Side-chain swaps in a minibinder against a halobacterial CBS domain protein

A leucine on a helix near the C-terminus marks the centre of the site examined here, on a CBS domain protein from Halobacteria. Around it lie other greasy side chains, an aspartate and the target's N-terminal segment. All structures are models, and computation, not experiment, decides whether a swap strengthens binding, weakens it or leaves it alone.

Target: MTVQYIARTDVITVSPDAGIEEVATTMRDKHIGSVVVTEGDQPVGIVTDRDVGVGIWEFDDPRAATVADVMTDDPVTVESDATIYEGLQTAREAGVRRIPITEDGELVGIFTIDDVLVLIGGELGLISEVIQSHSPPYEG

Starting binder, 69 residues: MKSTKEQFLKALKIAKELMKKYGDQGRNIEYWIILAFQEVAPEMVLDYLFDDERFEDLQEFIEDYYNNQ

Predicted structure:
């Protein structure tokens, strides 16, 4: 099975021109620690809550700072036809929980380690319930 | 006909109920069916995730179901 079949296609994104304040609000409201930065349909960056925090501290006027000023360019991605194992290994090697999925250079979804764990742990409901009670599901 | 077809139809019914209750959340039908297999036949979940032939069998069941409606 390839990553495209478990991925979320409703990916939360921002423009590189978006203000740091806007992306911080998105992160808070969607309960996510990272946002994919896109130009058109192409992923051009990743911005994290840490990047926003560092950006606020380093800029004289944080309200003038944009996502492009603080984001990580050239994000780690996986192709939509990557296997689940390849997706998990890429996420592990990059040290991330969320990886943009691409098809011909375009953003088509997001692959997460947590989604694989939910699928594996579903009928092991006691184990899944214990995991969820100590690490609440990410609300998106 | 293998009992796997009966398991698929049961999993599909559960998947449709989950999608009605929670919305599809921008996920493919395969995601919801595999999640439902945790209730129906949990031993199949790892096969669907990591065995291409088993996942192709699942996709054939989906295709056959919708072509025969």
């Amino acid at each position: 099975m390839t990553v495209q079949y478990i991925a979320r296609t409703d990916v939360i994104t921002v423009s590189p021109d978006a203000g740091i304040e806007e992306v911080a609000t998105t992160m808070r409201d969607k309960h996510i620690g990272s946002v994919v930065v896109t130009e058109g349909d192409q992923p051009v960056g990743i911005v994290t809550d840490r990047d926003v925090g560092v950006g606020i501290w380093e800029f004289d006027d944080p309200r003038a700072a944009t996502v492009a000023d603080v984001m990580t360019d050239d994000p780690v991605t996986v192709e939509s036809d990557a296997t689940i194992y390849e997706g998990l290994q890429t996420a592990r090697e990059a040290g991330v929980r969320r990886i943009p999925i691409t098809e011909d250079g375009e953003l088509v979804g997001i692959f997460t380690i947590d989604d694989v764990l939910v699928l594996i742990g579903g009928e092991l409901g006691l184990i899944s319930e214990v995991i969820q009670s100590h690490s609440p599901p990410y609300e998106g | 006909m293998k009992s796997t077809k009966e398991q698929f139809l049961k999993a599909l019914k559960i998947a449709k109920e989950l999608m009605k209750k929670y919305g599809d959340q921008g996920r493919n039908i395969e995601y919801w069916i595999i999640l439902a297999f945790q209730e129906v036949a949990p031993e199949m979940v790892l096969d669907y995730l990591f065995d291409d032939e088993r996942f192709e069998d699942l996709q054939e069941f989906i295709e056959d179901y919708y072509n025969n409606q």

In the starting model, binder helices 2 and 3 cover that leucine, L119, and the neighbouring I120. The binder loop from G26 to N28 runs along target residues Q4 to T9, and helix 4 meets target M1 and Y5. Swaps are always in the binder, and the contact partners named belong to the target. Each mutant is built on and compared with the running best, initially the starting binder.

The first mutant, G26→R with Y31→W, comes out behind in the prediction. In the loop, G26 forms a main-chain-to-main-chain hydrogen bond with target T9; arginine still bonds to T9 and reaches D10, but loses that pairing. On helix 2, tryptophan adds V118 to the tyrosine's contacts with I6 and L119. The binder shifts on the target, perhaps to accommodate the extra bulk.

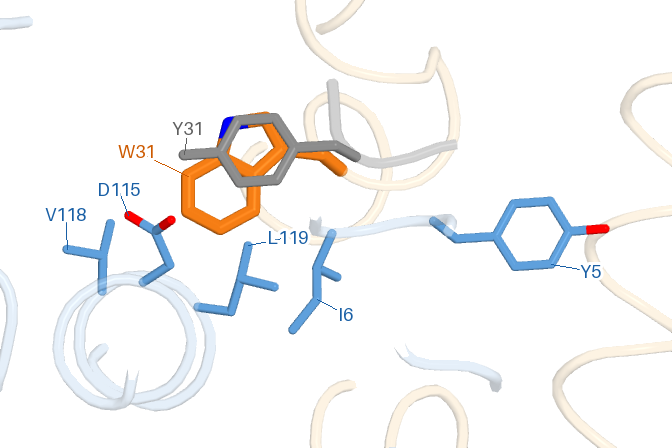
Y31→W near target I6, V118 and L119, with the old side chain gray, the new one orange and target residues blue. Each close-up shows one of several predicted models, with close polar atoms joined by dashes; some don't hold up in repeat predictions, and the text doesn't count them.

With Q25→R and Q59→W, computed binding goes down. Loop residue Q25 only grazes target R8 and D10, whereas arginine gains a main-chain hydrogen bond to R8 but brings positive charges together. On helix 4, tryptophan gives up the glutamine's hydrogen bond to Y5 and hardly reaches that ring. Repulsion or the lost bond could be responsible.

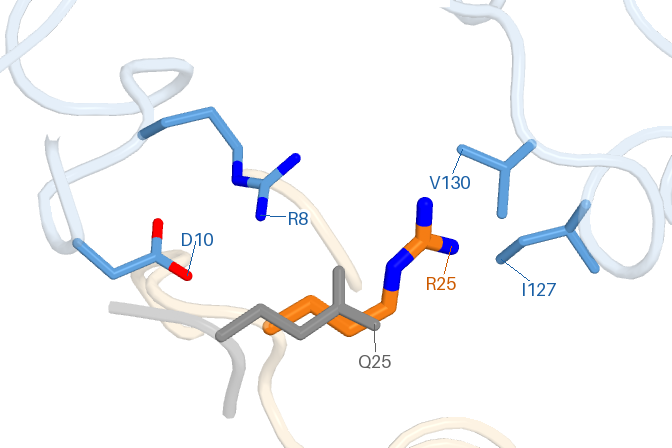
Q25→R beside target R8 and D10.

Y31→F with I34→L, both on helix 2, is predicted to boost binding. F31 keeps target I6 and L119 and adds D115, while L34 lies against M1 and L119 as isoleucine did. Binder F50 gains L88, although R27 loses a hydrogen bond to the I6 backbone, N28 leaves Y5 and L49 leaves M1. A ring without a hydroxyl may suit this largely nonpolar patch, but the two swaps cannot be separated. This mutant becomes the running best.

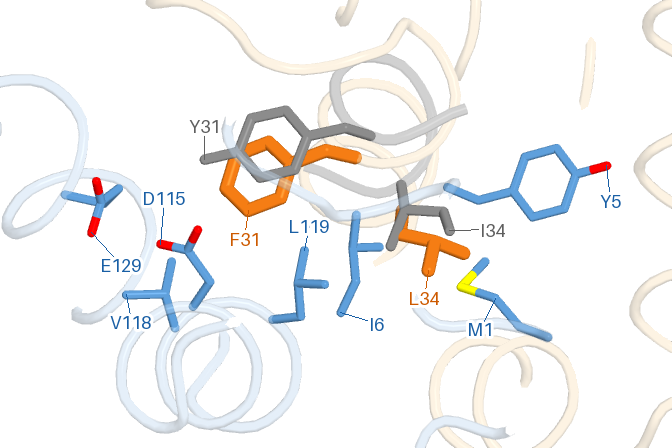
Y31→F and I34→L among target M1, I6, D115 and L119.

For G26→W, E30→I, Q38→F and E39→R, the modelled interface deteriorates sharply, and the binder finds no reliable placement. The swaps replace the loop glycine paired with target T9 and, on helix 2, the glutamate resting on Y5 and the glutamine bonded to the L119 and I120 backbone. Phenylalanine cannot supply those side-chain bonds. Any relief from removing E39's negative charge near target E123 is apparently insufficient.

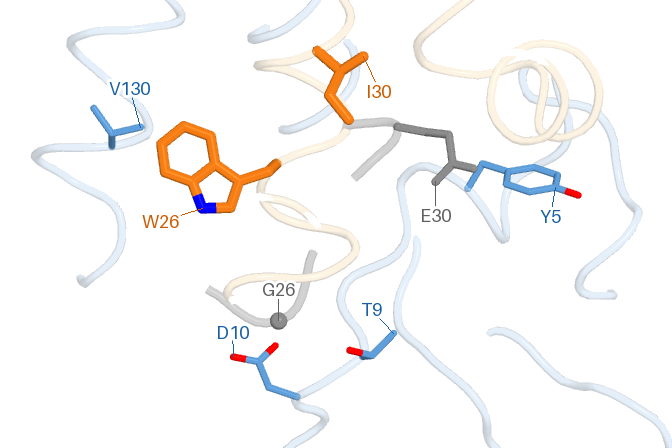
G26→W and E30→I near target Y5, T9 and D10, overlaid on the earlier design's pose.

The combination L34→F, L35→Y, L46→I and D52→E is expected to hurt. On helix 2, F34 adds target I6, and Y35 trades the leucine's contact with L126 for V118 and L124, bonding to the latter's backbone. I46 on helix 3 stays against I120. On helix 4, however, the longer glutamate loses the D52 hydrogen bond to the M1 backbone, a possible cost that the added contacts do not repay.

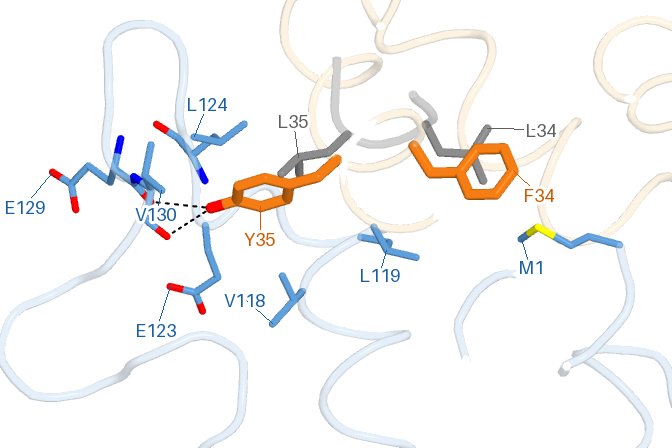
L35→Y and L34→F near target M1, V118, L119 and L124.

L35→F with F55→I falls far behind in the prediction. Position 35 moves from target L126 to V118. On helix 4, F55 spans M1 and Y5, but isoleucine retains only M1. Binder Q59 now leans on Y5, though it may be a poor substitute for a broad aromatic ring.

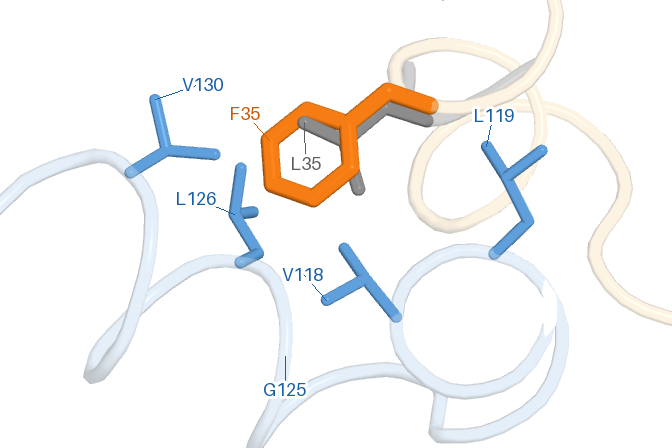
L35→F near target V118 and L126.

With S3→V, L35→Y, L46→V and D57→E, computed binding goes up. Y35 leaves target L126 to lie against V118, I127 and I131, and hydrogen-bonds to the I127 backbone. V46 withdraws almost entirely from I120, and binder Q38 moves a backbone bond from I120 to V118. Positions 3 and 57, at the N-terminus and on helix 4, have no lasting target contact. The tyrosine is a plausible contributor, yet it also appeared in a losing mutant, so its companions seem to matter. All four swaps enter the running best.

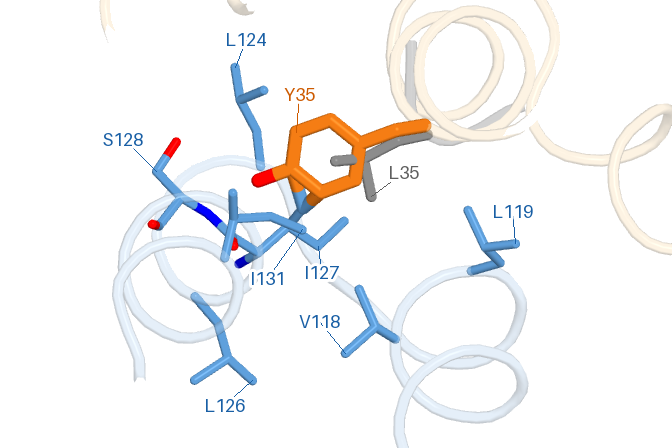
L35→Y with target V118, L126, I127 and I131.

A mutant carrying L9→K, N28→S, Y35→F and Q59→K is predicted to diminish binding greatly. F35 touches target V118, L119 and V130 but has no hydroxyl and loses the bond to I127. In the loop, S28 bonds to the Y5 backbone where asparagine bonded to that of Q4, and K59 gains a hydrogen bond to Y5. Position 9 on helix 1 stays clear of the target, though a charge replacing leucine could unsettle the binder's own fold.

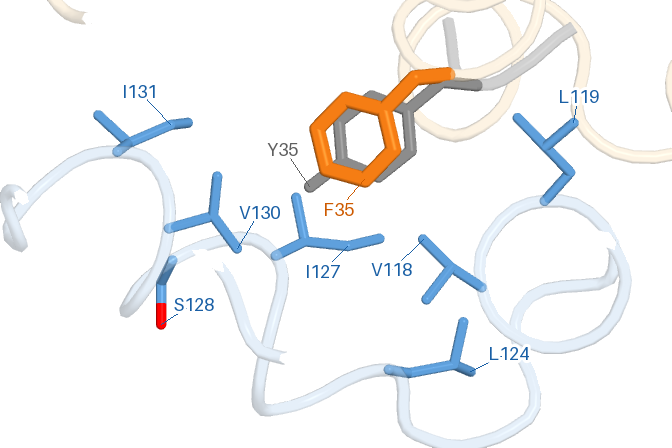
Y35→F near target V118, L119, I127 and V130.

R27→W with Q38→Y is expected to hurt badly, and no trustworthy complex emerges. Loop residue R27 lies along target R8, despite their like charges, and forms a salt bridge with D115. The Q38 amide bonds to the backbone of V118 and L119. Large aromatics probably reproduce neither polar arrangement.

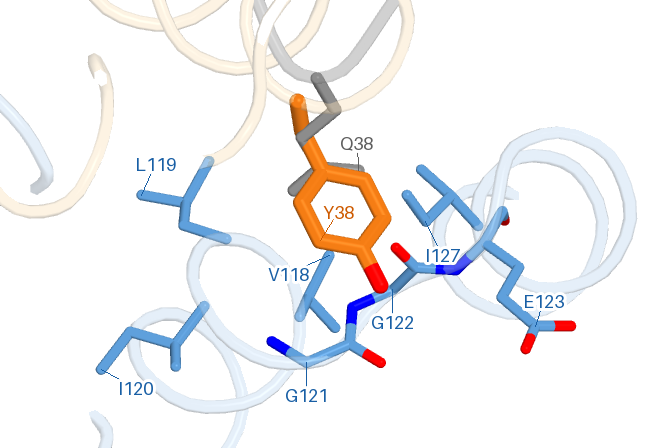
Q38→Y near target V118, L119 and I127, overlaid on the earlier design's pose.

Computed binding drops steeply for Q25→E with F55→I, leaving the binder's position uncertain. In the running best, Q25 makes a main-chain bond to target R8 and both touches and bonds to I131. Glutamate lacks the amide's hydrogen-bond donor, while isoleucine again removes the ring spanning M1 and Y5. F55→I is now common to two large predicted losses, which casts suspicion on it.

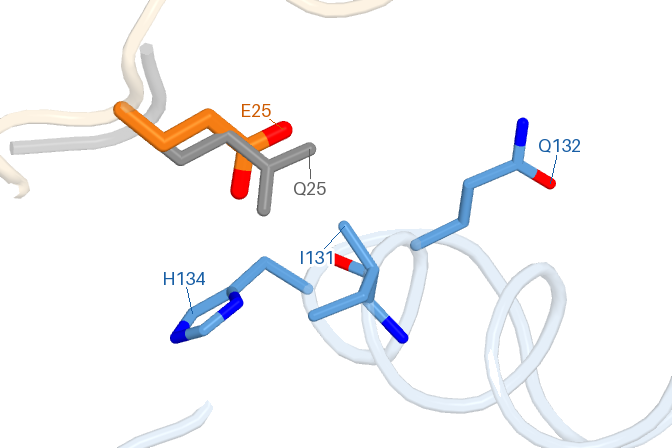
Q25→E near target I131, Q132 and H134, overlaid on the earlier design's pose.

Q25→E paired with F31→Y comes out behind in the prediction. E25 keeps the bond to target R8 but releases I131. Y31 holds I6 and L119 without the phenylalanine's D115 and I131 contacts, and binder Y35 loses its nonpolar contacts with I127 and I131. Binder R27 regains its bond to I6, but a looser hold on the target's C-terminal tail may outweigh it. The milder loss with the same glutamate further implicates F55→I in the preceding mutant.

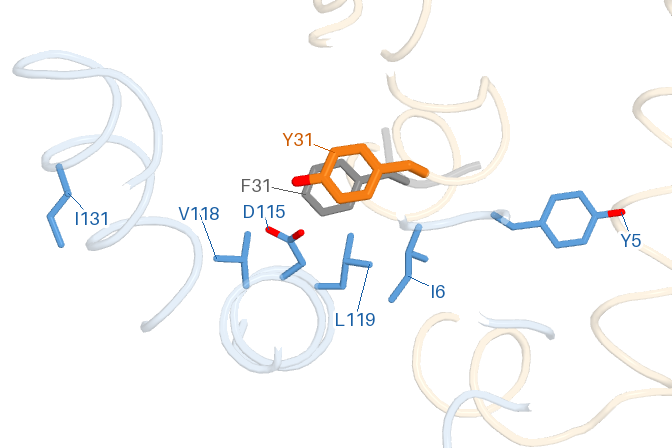
F31→Y among target I6, D115, L119 and I131.

The modelled interface deteriorates markedly with F31→L and V46→F. Of target I6, D115, L119 and I131, leucine retains only I6. F46 makes no lasting contact where valine brushed I120. Binder Y35 gains a bond to D115, but Q38 loses its bond to V118 and L49 leaves I120. Leucine may be too small to fill the central patch, and the new ring on helix 3 may disturb its neighbours.

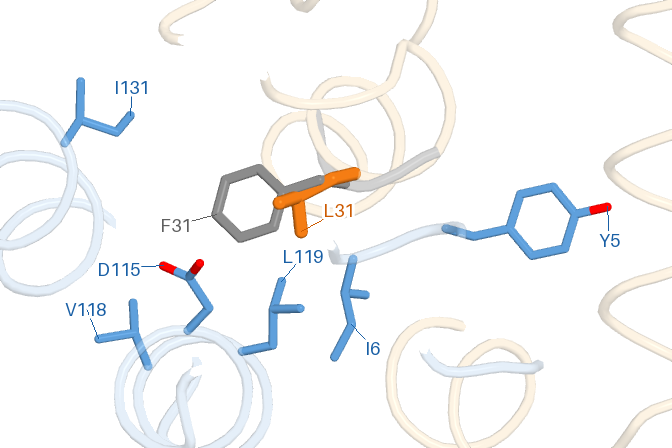
F31→L among target I6, D115, L119 and I131.

Together, V45→A, Y48→S, F50→Y and F55→Y are predicted to diminish binding severely, with no dependable docking arrangement. On helix 3, the swaps shorten the valine touching target L119 and remove a ring that skims M1. They also add hydroxyls to F50, which sits among I84, Y85, L88 and I120, and to F55. Lost nonpolar surface and the cost of burying polar groups are both possible causes.

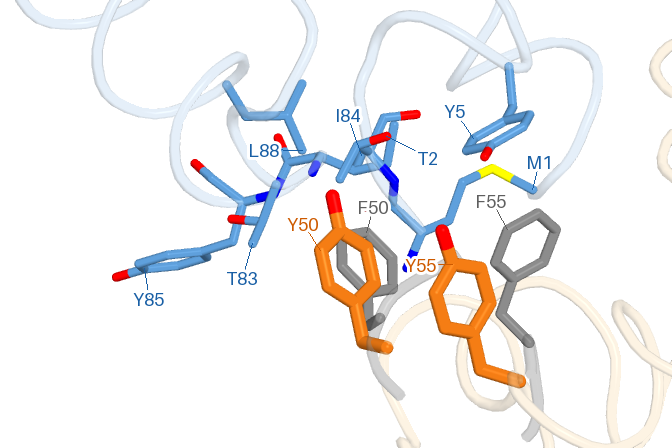
F50→Y and F55→Y near target M1, Y5, I84 and L88, overlaid on the earlier design's pose.

Q25→F, E30→F, D52→Y and F55→M put the binder far behind in the prediction, without a settled position. Rings replace the polar side chains meeting target I131, Y5 and the M1 backbone, and flexible methionine replaces the ring at 55. With so much altered along the target's N-terminal segment, no single swap can be blamed.

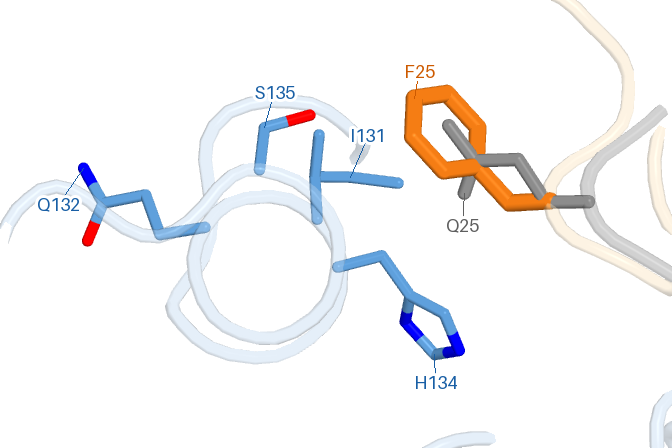
Q25→F near target I131, Q132 and H134.

For R27→N with F55→I, computed binding goes down heavily, and the model cannot place the binder with any certainty. Asparagine is short and neutral, so it cannot preserve the salt bridge to target D115. Because the suspect F55→I is also present, the cost of losing arginine remains unresolved.

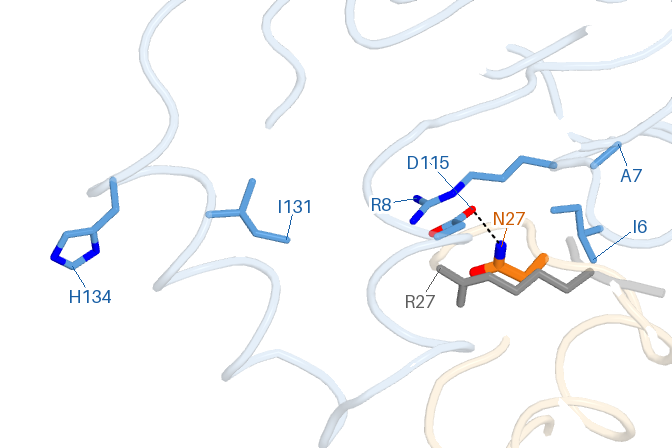
R27→N near target I6, R8 and D115.

N28→H with F50→N is expected to hurt considerably. Histidine preserves the bond to the target Q4 backbone and adds contact with Y5. N50, by contrast, abandons I84, Y85, L88 and I120, and binder L49 slips off L119. A small polar residue facing this greasy patch is the likelier culprit.

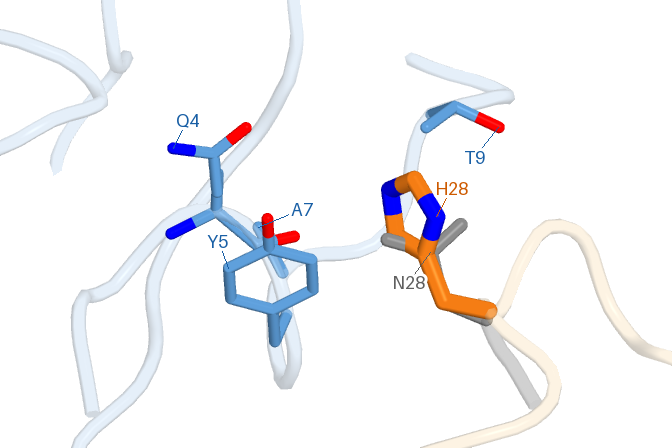
N28→H beside target Q4 and Y5.

With D47→E and I62→E, the modelled interface improves. Neither position, on helices 3 and 4 respectively, touches the target consistently before or after, and binder Y35 even loses I131. The contacts do not explain the gain, although an effect on the binder's own helices is conceivable. Both swaps join the running best.

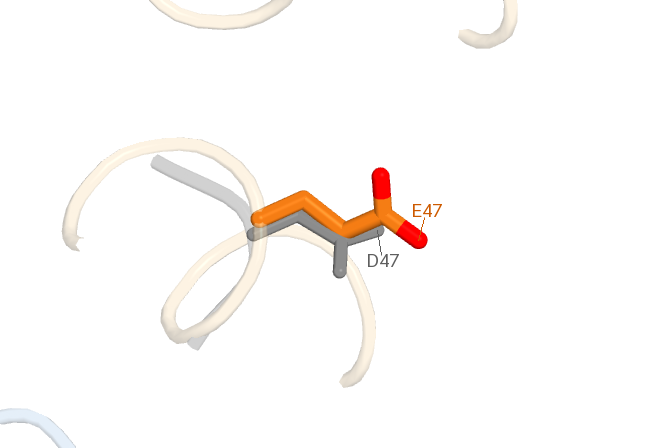
D47→E, with no target residue near enough to be drawn.

N28→Q, Q38→H, F50→Y and D52→S send computed binding far down. Q28 keeps the bond to target Q4, and Y50 still touches I84 and L88. H38 bonds to the L119 backbone but not to V118, and S52 loses the aspartate's bond to M1. Binder Y48 and L49 form main-chain bonds with M1, while V45 and L49 leave L119, suggesting that helix 3 is drawn off the centre of the site.

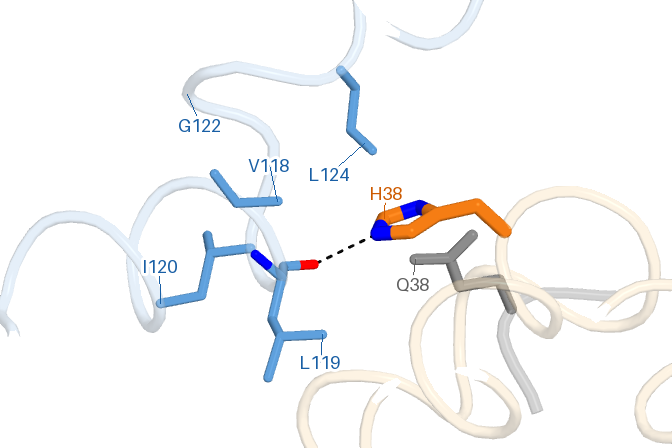
Q38→H near target V118, L119 and I120.

The best design overall carries S3→V, Y31→F, I34→L, L35→Y, L46→V, D47→E, D57→E and I62→E. Its interface is modelled with confidence, and it comes out far ahead of the starting binder in the prediction.

Final binder: MKVTKEQFLKALKIAKELMKKYGDQGRNIEFWILYAFQEVAPEMVVEYLFDDERFEELQEFEEDYYNNQ

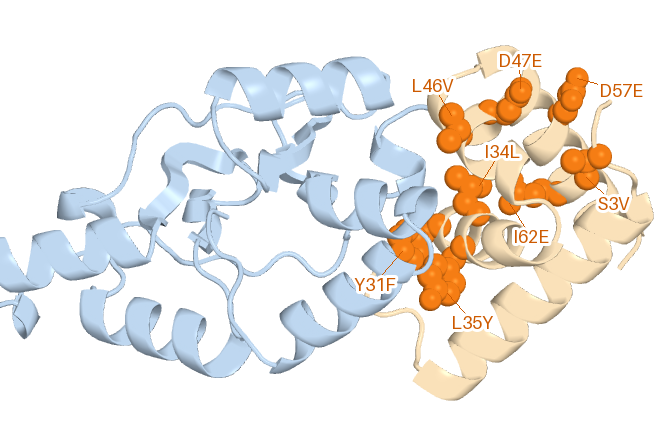
The final complex, with the target pale blue, the binder pale orange and side chains that differ from the start as orange spheres.

The predictions favor a nonpolar cover over target L119, supplied by binder F31, L34, Y35, V45 and L49. Phenylalanine is the preferred residue at 31, where it also reaches I6 and D115. Tyrosine at 35 lies against V118, although its contacts with the target's tail do not persist in the final model. Plain phenylalanine rings are favored on the flanks, with F50 against I84 and L88, and F55 against M1 and Y5.

Around this core, the predictions favor glycine at 26 for main-chain pairing with target T9, arginine at 27 for D115, glutamine at 38 for the V118 and L119 backbone, and aspartate at 52 for the M1 backbone. Binder Q25, N28, E30 and Q59 complete the rim along Q4, Y5 and R8. The changes to avoid are bulky side chains at 26, 27 and 38, a charge at 25, loss of the ring at 31 or 55, and polar groups at 50. Since every mutant combines swaps, these preferences remain inferences about predicted binding.